Swapping residues on a two-helix binder for a hemerythrin domain protein

The target is the hemerythrin domain-containing protein from Sphingomonas; domains of this family are typically helical bundles that hold iron. Structures and outcomes alike are computed here, not measured: each verdict is a model's estimate of binding, and nobody knows yet whether any of these designs binds.

Target sequence: MDMLTQRLLDIFDGHHRRATAIMTAQRALLAPGSAPDPAAQARHRWELLRVLVEFQIFKHRDIFDPVIRQGDARMAARARVLKAECAELGAEVRAFVAGWSDGSVDRDWDRFRTATLALIAKVERGLAGQRQVLATMVAPPARSPVANGPIR
Starting design: MKEKIESLKEEIKKLYEEMERLFKRFETVMKKAEKVPKNKPDFRKLDREAQRILREAWDVFQEIDKIQEELFELEEKAKE

Computed backbone of the complex, before any changes:
């Protein structure tokens, strides 16, 4: 693994740890029997959005956009798909945060709890296996004529 | 066409710099909000400010993606 690929994966791991930490903390605040705490929940929604937007920025700027610009056609097509999925998930998180920022958490705690846990699970599923996929995307091509060239 | 491509790259760079400034400001607002009791009017002002900063940051990022797509199209045309 070359130094550029390792540096990108180290940065990815930093973002991933921050995202995991905030989602773990949010699950703890939503544990069964927990009392509503709208101020803590607001702070966690803000921080969740910030952490995920910074993660998305890194992936777009440092992985997807460079691959789209300079990768072979197959890899560029893969990067465009992953970029769109990333943007779509980011838009869902933003809409969630906006939808719960009007004080409704106190009035509808059970619905908020259920929706938040569902969003967290969706983000976790979206992140699952992503390191491996991105590692293959940024790695130098394997030494094989078929693996390096346009197919067909 | 090369002048347009470089202009768009410079615009993207400026937008990322704006994004960084927004996140630094967000950090400052969050630190202030941690020090204020939640039932005080000052907390609500900081809460609304934090939300506004994040909305603005998201809008800046969406603009970056839009310009990046225009840039990809121009760069592909330049190869033809």
């Amino acid at each position: 693994m070359d130094m550029l690929t390792q540096r990108l994966l180290d940065i990815f791991d930093g973002h991933h740890r921050r995202a995991t930490a905030i989602m773990t903390a949010q699950r703890a605040l939503l544990a069964p029997g927990s009392a509503p705490d709208p101020a803590a929940q607001a702070r966690h929604r803000w921080e969740l959005l910030r952490v995920l937007v910074e993660f998305q920025i890194f992936k777009h700027r440092d992985i997807f956009d460079p691959v789209i610009r300079q990768g072979d056609a197959r890899m560029a097509a893969r990067a465009r798909v992953l970029k769109a999925e990333c943007a779509e998930l980011g838009a869902e998180v933003r809409a969630f945060v906006a939808g719960w920022s009007d004080g409704s958490v106190d009035r509808d705690w059970d619905r908020f709890r259920t929706a938040t846990l569902a969003l967290i699970a969706k983000v976790e599923r979206g992140l699952a296996g992503q390191r491996q996929v991105l590692a293959t995307m940024v790695a130098p091509p394997a030494r094989s004529p078929v693996a390096n060239g346009p197919i067909r | 066409m090369k002048e347009k491509i470089e202009s768009l790259k410079e615009e993207i760079k400026k937008l990322y710099e704006e994004m960084e400034r927004l996140f630094k400001r967000f950090e400052t607002v969050m630190k202030k909000a941690e020090k204020v009791p939640k039932n005080k009017p000052d907390f609500r002002k900081l809460d609304r400010e934090a939300q506004r900063i994040l909305r603005e940051a998201w809008d800046v990022f969406q603009e970056i993606d839009k310009i990046q797509e225009e840039l990809f199209e121009l760069e592909e045309k330049a190869k033809e």

The starting design is an 80-residue minibinder, two helices joined by a loop, lying across helices of the target. In the model, the binder's first helix sets Y16, M19 and F23 near the target's I57, while F26 and M30 reach the target's W46. On the second helix, the binder's A50, Q51 and L54 also crowd around W46, W58 packs on V53, G90 and R94, and F61 covers Q56, I57 and H60. Near the end of that helix, acidic binder residues face the target's basic R69, R80 and K83. Each mutant below is compared with the current lead, the best design so far, and a swap is carried forward only if its mutant takes the lead.

1. Could you be kind and say whether after Q68H the binder attaches to the target better than before? In the starting design, the binder's Q68 packs on the target's D65 and hydrogen-bonds to its R69.
Result: No, it is predicted to attach much less well, and the starting design stays the lead. The model finds no trustworthy placement for this mutant, so there are no new contacts to read and the contacts can't explain the drop.

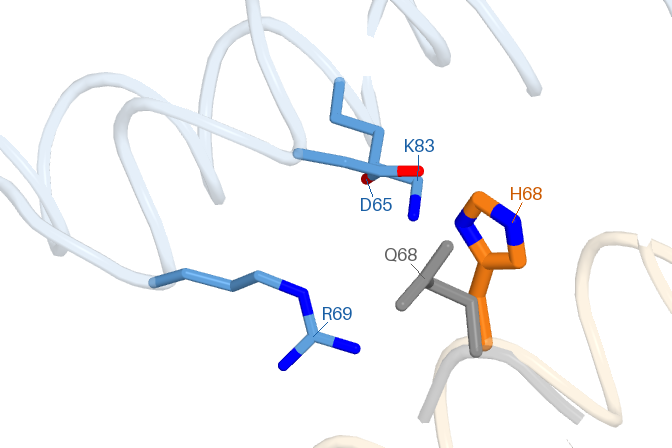
Close-up of Q68H with the target's D65, R69 and K83; the old side chain is gray, the new one orange and the target's residues blue. Throughout, dashed lines are the polar contacts of just the one model drawn; a bond that most other predictions lack is treated as absent in the text.

2. Would you keep the D65E/E69R variant or drop it? The binder's D65 hydrogen-bonds to the target's H60 and forms a salt bridge with K83, though it also sits close to the target's own D65, a like charge. The binder's E69 forms salt bridges with R80 and K83.
Result: Drop it; predicted binding suffers badly, and the lead is unchanged. Again the model offers no reliable pose. One likely factor is that E69R points a positive charge at a basic patch, but the two swaps came together, so the blame can't be divided.

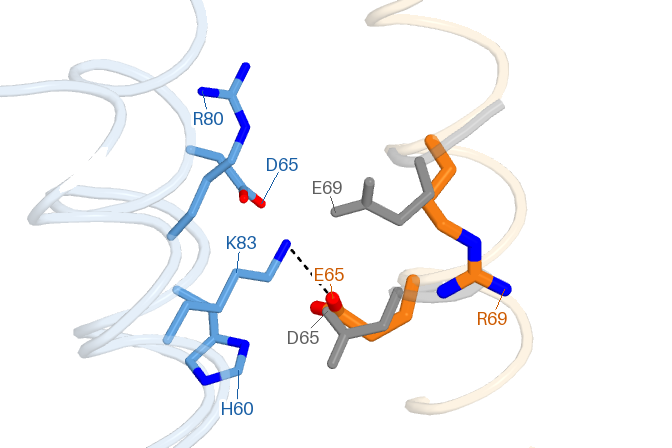
Close-up of D65E/E69R with the target's H60, D65, R80 and K83.

3. Does D47L impair binding of this binder to the target? The binder's D47 packs on the target's W46 and hydrogen-bonds to it.
Result: Yes, binding is predicted to be heavily impaired, and the lead stays put. L47 makes no steady contact with the target. Elsewhere the binder's D59 loses its salt bridge with R94, M30 loses R43 and W58 loses G90, while F72 gains only a contact with R80. The probable reason is that leucine's side chain can't form the hydrogen bond that aspartate gave W46.

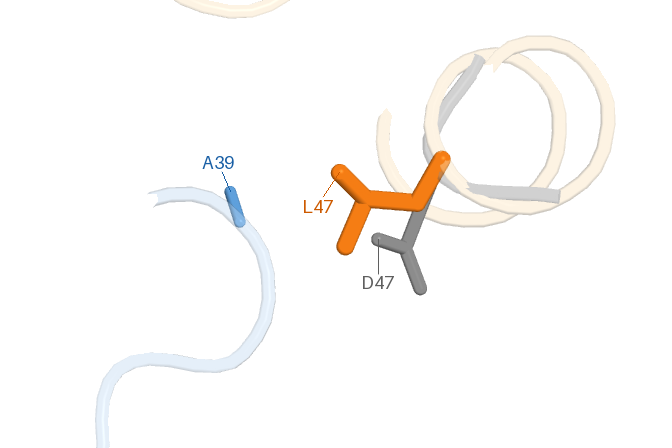
Close-up of D47L with the target's A39, the old binder laid onto the new pose.

4. I wonder if you could help me understand the effect of R55Y on how well the binder recognises the target. The binder's R55 has no steady contact with the target.
Result: Recognition is predicted to improve, and this mutant becomes the current lead, so Y55 is carried forward. The new tyrosine packs on the target's L49, R94 and A98. The binder's W58 also picks up Q56, while M30 gives up R43. Probably the aromatic ring covers a partly apolar surface that the arginine left unused.

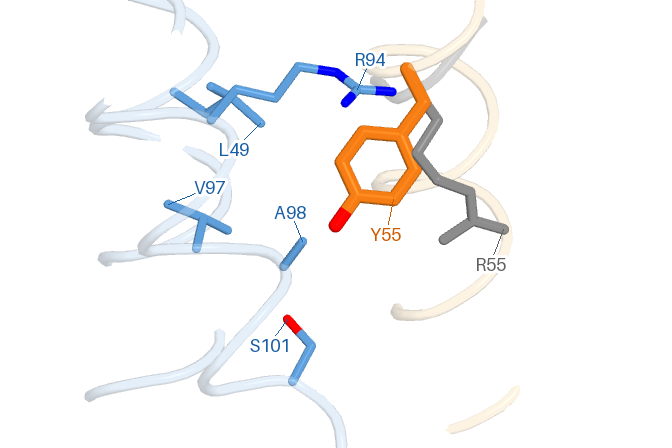
Close-up of R55Y with the target's L49, R94, V97, A98 and S101.

5. Gain, loss or no change from Y16F? In the current lead, the binder's Y16 packs on the target's R61.
Result: Loss, and a large one by prediction; Y16 stays. F16 has only a faint contact with the target's I57, and the binder's D47 and W58 lose their packing on W46 and Q56. This swap removes just a hydroxyl, so that polar group may matter beside a charged arginine, though the contacts listed don't fully account for so big a fall.

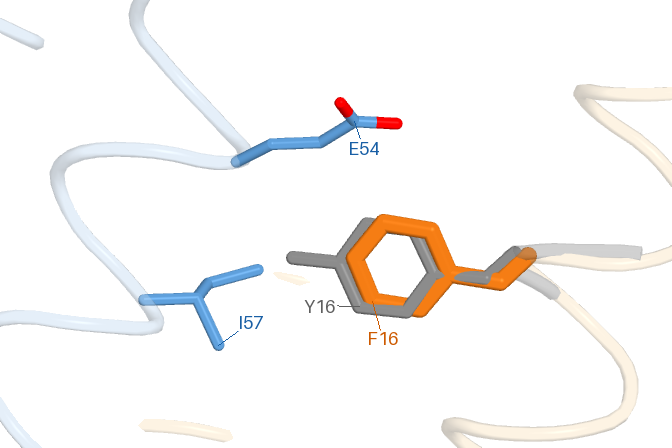
Close-up of Y16F with the target's E54 and I57, the old binder laid onto the new pose.

6. Could you be kind and say whether after Y16Q the binder attaches to the target better than before? The starting point is the same: the binder's Y16 packing on the target's R61.
Result: No, it is predicted to attach far less well, and the lead holds. Q16 makes only slight contact with R61. The binder's F43 gains A39, but W58 loses Q56 and Q68 loses its hydrogen bond to R69. Glutamine is polar but has no ring, whereas phenylalanine has the ring but no polar group; perhaps this spot needs both.

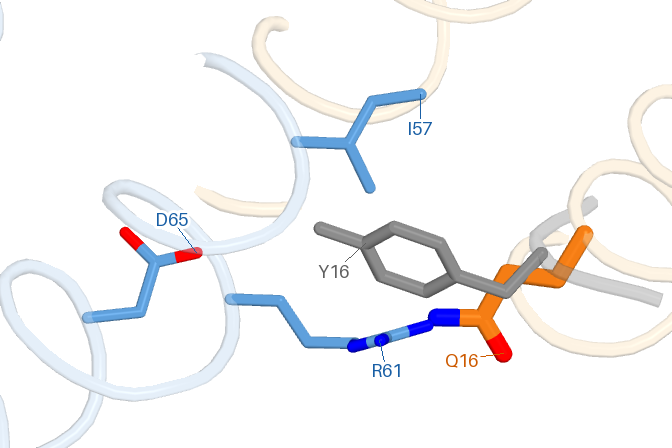
Close-up of Y16Q with the target's I57, R61 and D65.

7. Would you keep the E20N variant or drop it? The binder's E20 has no steady contact with the target.
Result: Either way; predicted binding doesn't shift, and E20 remains in the lead. N20 makes no steady contact either. The binder's Q68 loses its hydrogen bond to R69, apparently at little cost. A swap that meets nothing on the target would be expected to change little.

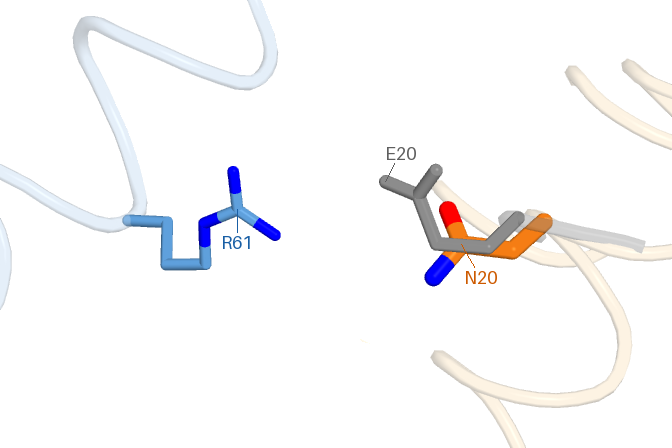
Close-up of E20N with the target's R61.

8. Does D47E/F72E impair binding of this binder to the target? The binder's D47 packs on and hydrogen-bonds to the target's W46, and its F72 packs on D65, I68 and R69.
Result: Yes, binding is predicted to be severely impaired, and neither swap is kept. E47 leaves W46 for a light touch on A39 and A42. E72 packs on I68 and forms a salt bridge with R80, but the binder's D65, E69 and E75 lose their polar links to H60, R80 and R69 respectively. A charged side chain is probably a poor replacement for a ring against the apolar I68, though the pair can't be untangled.

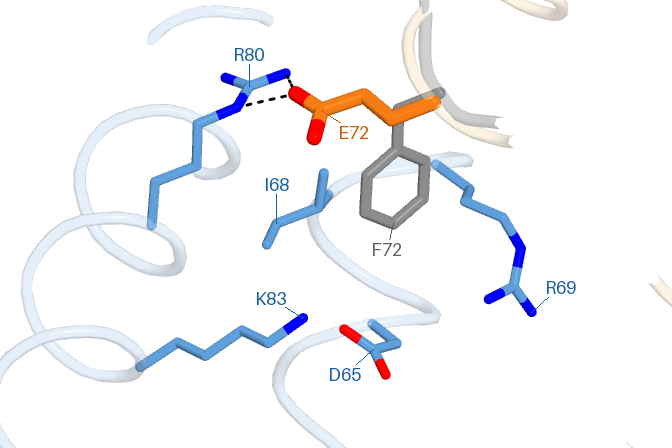
Close-up of F72E with the target's D65, I68, R69, R80 and K83.

9. I wonder if you could help me understand the effect of A57M/Q62L on how well the binder recognises the target. Neither the binder's A57 nor its Q62 has a steady contact with the target.
Result: Recognition is predicted to improve, and this mutant takes over as the current lead, with M57 and L62 joining Y55. M57 packs on the target's V53, and L62 on G90, A91 and R94. Nearby, the binder's F43 gains A39 and A42 and W58 gains L52; Q68 loses its hydrogen bond to R69. The likely reason is extra apolar surface buried against the target, with the credit shared between the two swaps.

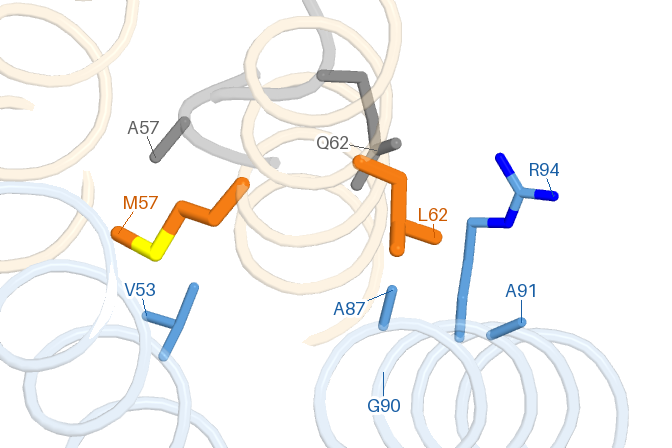
Close-up of A57M/Q62L with the target's V53, A87, G90, A91 and R94.

10. Gain, loss or no change from D65V/F72L? In the current lead, the binder's D65 hydrogen-bonds to the target's H60 and forms a salt bridge with K83, while its F72 packs on D65, I68 and R69.
Result: Gain, by prediction, and the new current lead carries V65 and L72 as well. V65 packs on H60, and L72 still packs on I68 and R69. Three polar links appear elsewhere on the binder: the side chains of Q51 and K79 hydrogen-bond to the backbone of V97 and R69, and E76 forms a salt bridge with R80. These may outweigh the lost links of D65, but no mutant separates the two swaps.

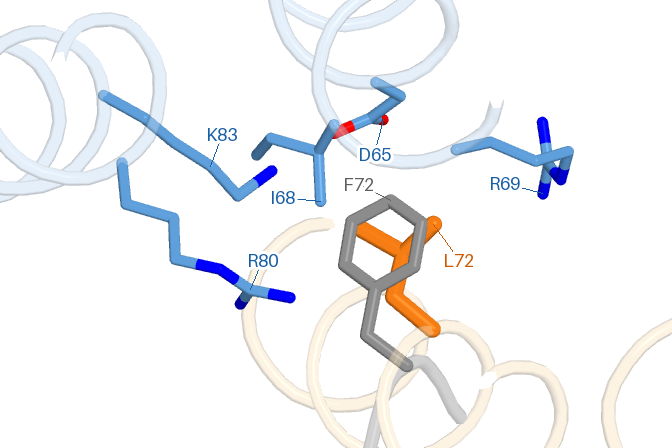
Close-up of F72L with the target's D65, I68, R69, R80 and K83.

11. Could you be kind and say whether after P37K the binder attaches to the target better than before? The binder's P37 lies in the loop and has no steady contact with the target.
Result: No, about as before, according to the prediction, so P37 stays. K37 finds no steady partner, and the binder's K79 loses its hydrogen bond to the backbone of R69. With nothing of the target in reach, the new charge probably has little to act on.

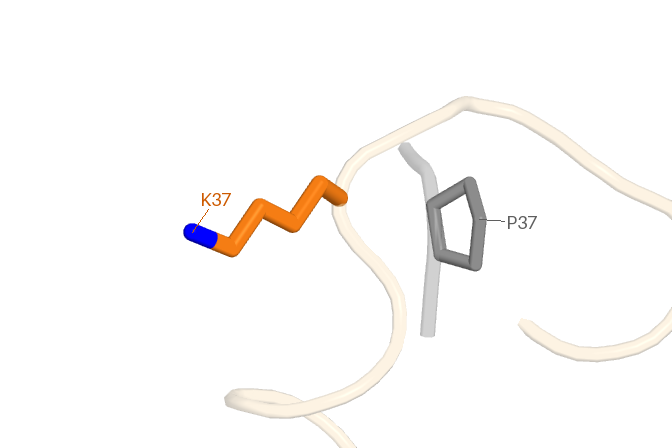
Close-up of P37K, with no target residue close enough to be drawn.

12. Would you keep the Q68M variant or drop it? In the current lead, the binder's Q68 packs on the target's D65 and no longer hydrogen-bonds to R69.
Result: Either way; binding isn't predicted to shift, and Q68 stays in the lead. M68 packs on D65 just as glutamine did. Both side chains are long and flexible, which may be why one stands in for the other.

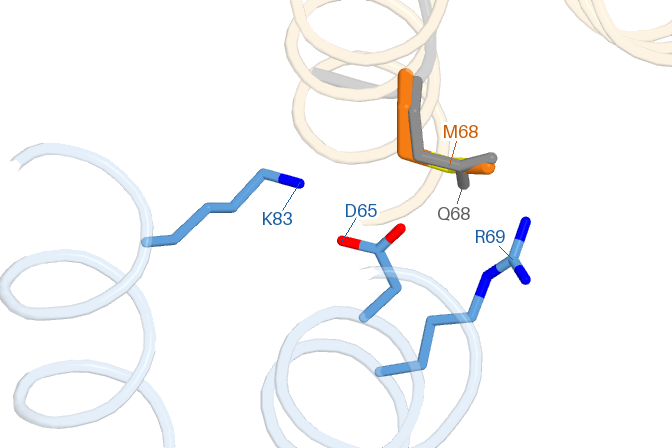
Close-up of Q68M with the target's D65, R69 and K83.

13. Does M19Q/Q68M impair binding of this binder to the target? The binder's M19 packs on the target's I57, and its Q68 on D65.
Result: No; binding is predicted to be left intact, and the lead doesn't change. Q19 still packs on I57 and M68 still packs on D65. Glutamine is close to methionine in length, so it can probably cover much the same ground.

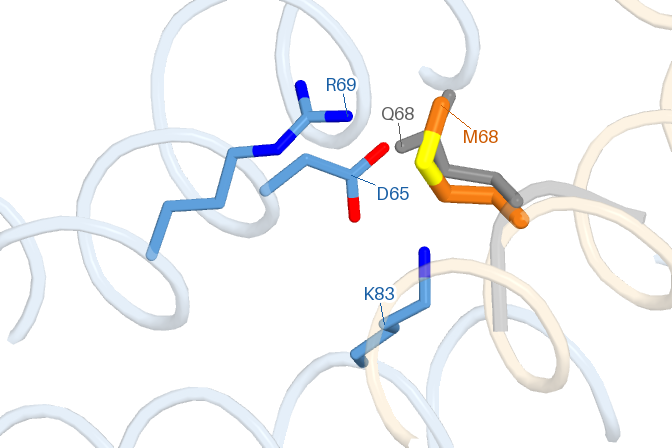
Close-up of Q68M, from the M19Q/Q68M mutant, with the target's D65, R69 and K83.

14. I wonder if you could help me understand the effect of R44D/D59N on how well the binder recognises the target. The binder's R44 forms a salt bridge with the target's D106, and its D59 forms one with R94.
Result: Recognition looks essentially the same in the prediction, and the lead keeps R44 and D59. D44 now sits near D106, a like charge, but the binder's K40 forms a salt bridge with D106 instead. N59 hydrogen-bonds to R94. These replacement links may offset what was lost.

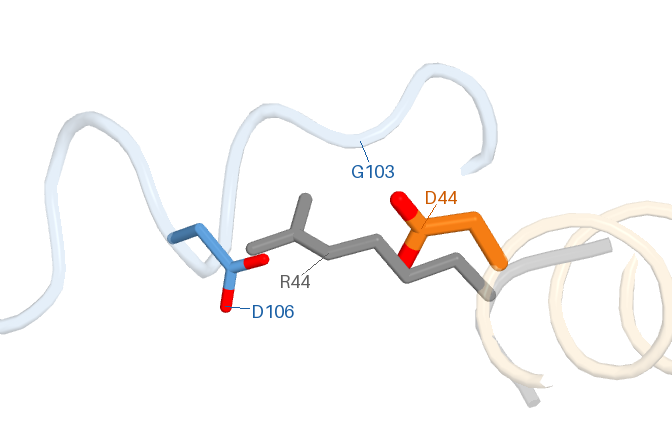
Close-up of R44D with the target's G103 and D106.

15. Gain, loss or no change from Q68M/E69N? The binder's Q68 packs on the target's D65, and in the current lead its E69 has only a marginal contact with K83.
Result: No change is predicted, and neither swap is carried forward. M68 keeps its packing on D65, and N69 hydrogen-bonds to K83. Asparagine is polar and uncharged, so it can probably sit beside a lysine without repelling it.

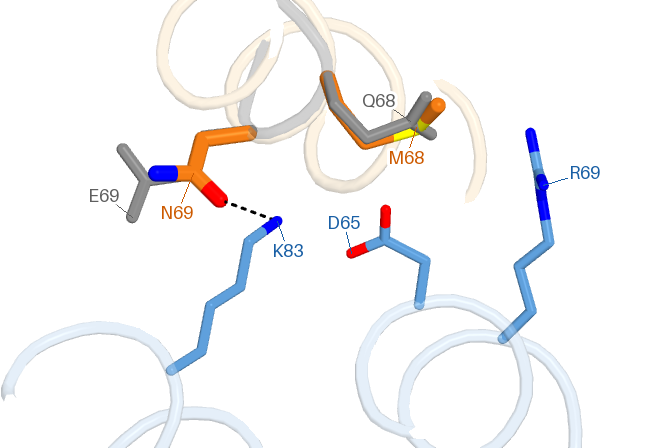
Close-up of Q68M/E69N with the target's D65, R69 and K83.

16. Could you be kind and say whether after R52K the binder attaches to the target better than before? The binder's R52 has no steady contact with the target.
Result: No, about as before, by prediction, so R52 stays. K52 touches nothing steadily either, and the binder's K79 loses its hydrogen bond to the backbone of R69. The swap keeps the positive charge and lies away from the contacts, which probably explains the small effect.

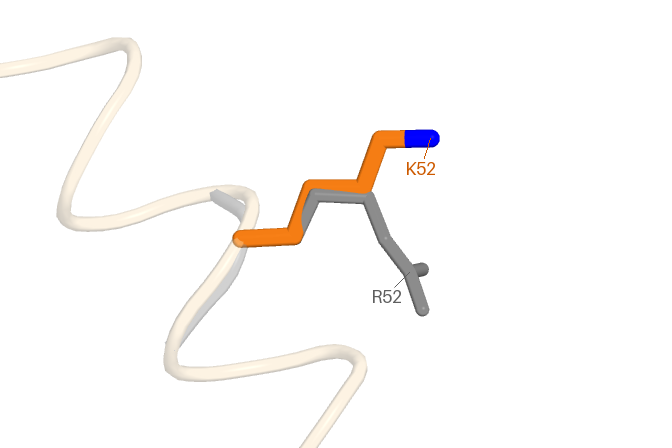
Close-up of R52K, with no target residue close enough to be drawn.

The best design overall is the mutant from trial 10, which differs from the start by R55Y/A57M/Q62L/D65V/F72L. Its binding is predicted to be far better than that of the starting design.

Final design: MKEKIESLKEEIKKLYEEMERLFKRFETVMKKAEKVPKNKPDFRKLDREAQRILYEMWDVFLEIVKIQEELLELEEKAKE

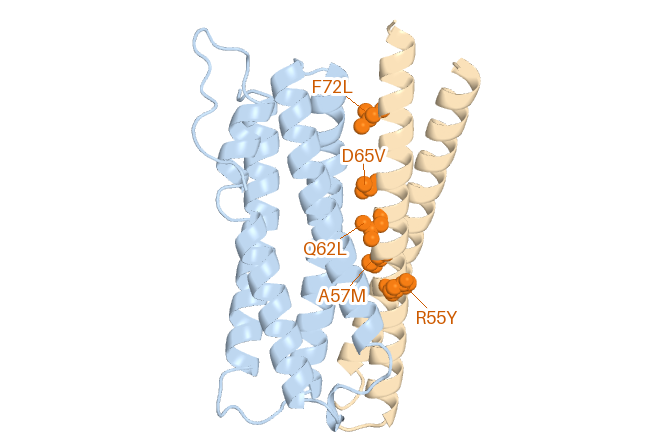
The whole final complex, with the target pale blue, the binder pale orange and the side chains that differ from the start as orange spheres.

What this target wants from a binder

The predictions favor a broad apolar face with a few well-placed polar groups. At the centre is the target's W46, which the final binder surrounds with F26, M30, F43, A50 and L54. D47 belongs there too: leucine in its place costs a great deal, and glutamate fails in a pair with F72E. Position 16 favors tyrosine, since neither phenylalanine nor glutamine replaces it.

Along the second helix, the predictions favor an aromatic residue at 55, against L49, R94 and A98, and apolar side chains at 57 and 62, against V53 and the G90 to R94 stretch, though those two were only tried together. W58 and F61 fill the space between and were never swapped. Further along, valine at 65 and leucine at 72 do well as a pair beside H60 and I68, while glutamate at 72 appears only in a losing pair.

Around the target's R69, R80 and K83, acidic or neutral polar residues look suitable. Arginine at 69 is best avoided, with the caution that it was tried only alongside D65E. Position 68 accepts glutamine or methionine but not histidine, for reasons the contacts don't show. Positions 20, 37 and 52 touch nothing steadily, and the swaps tried there neither help nor harm, so effort is better spent where a new side chain can reach the target.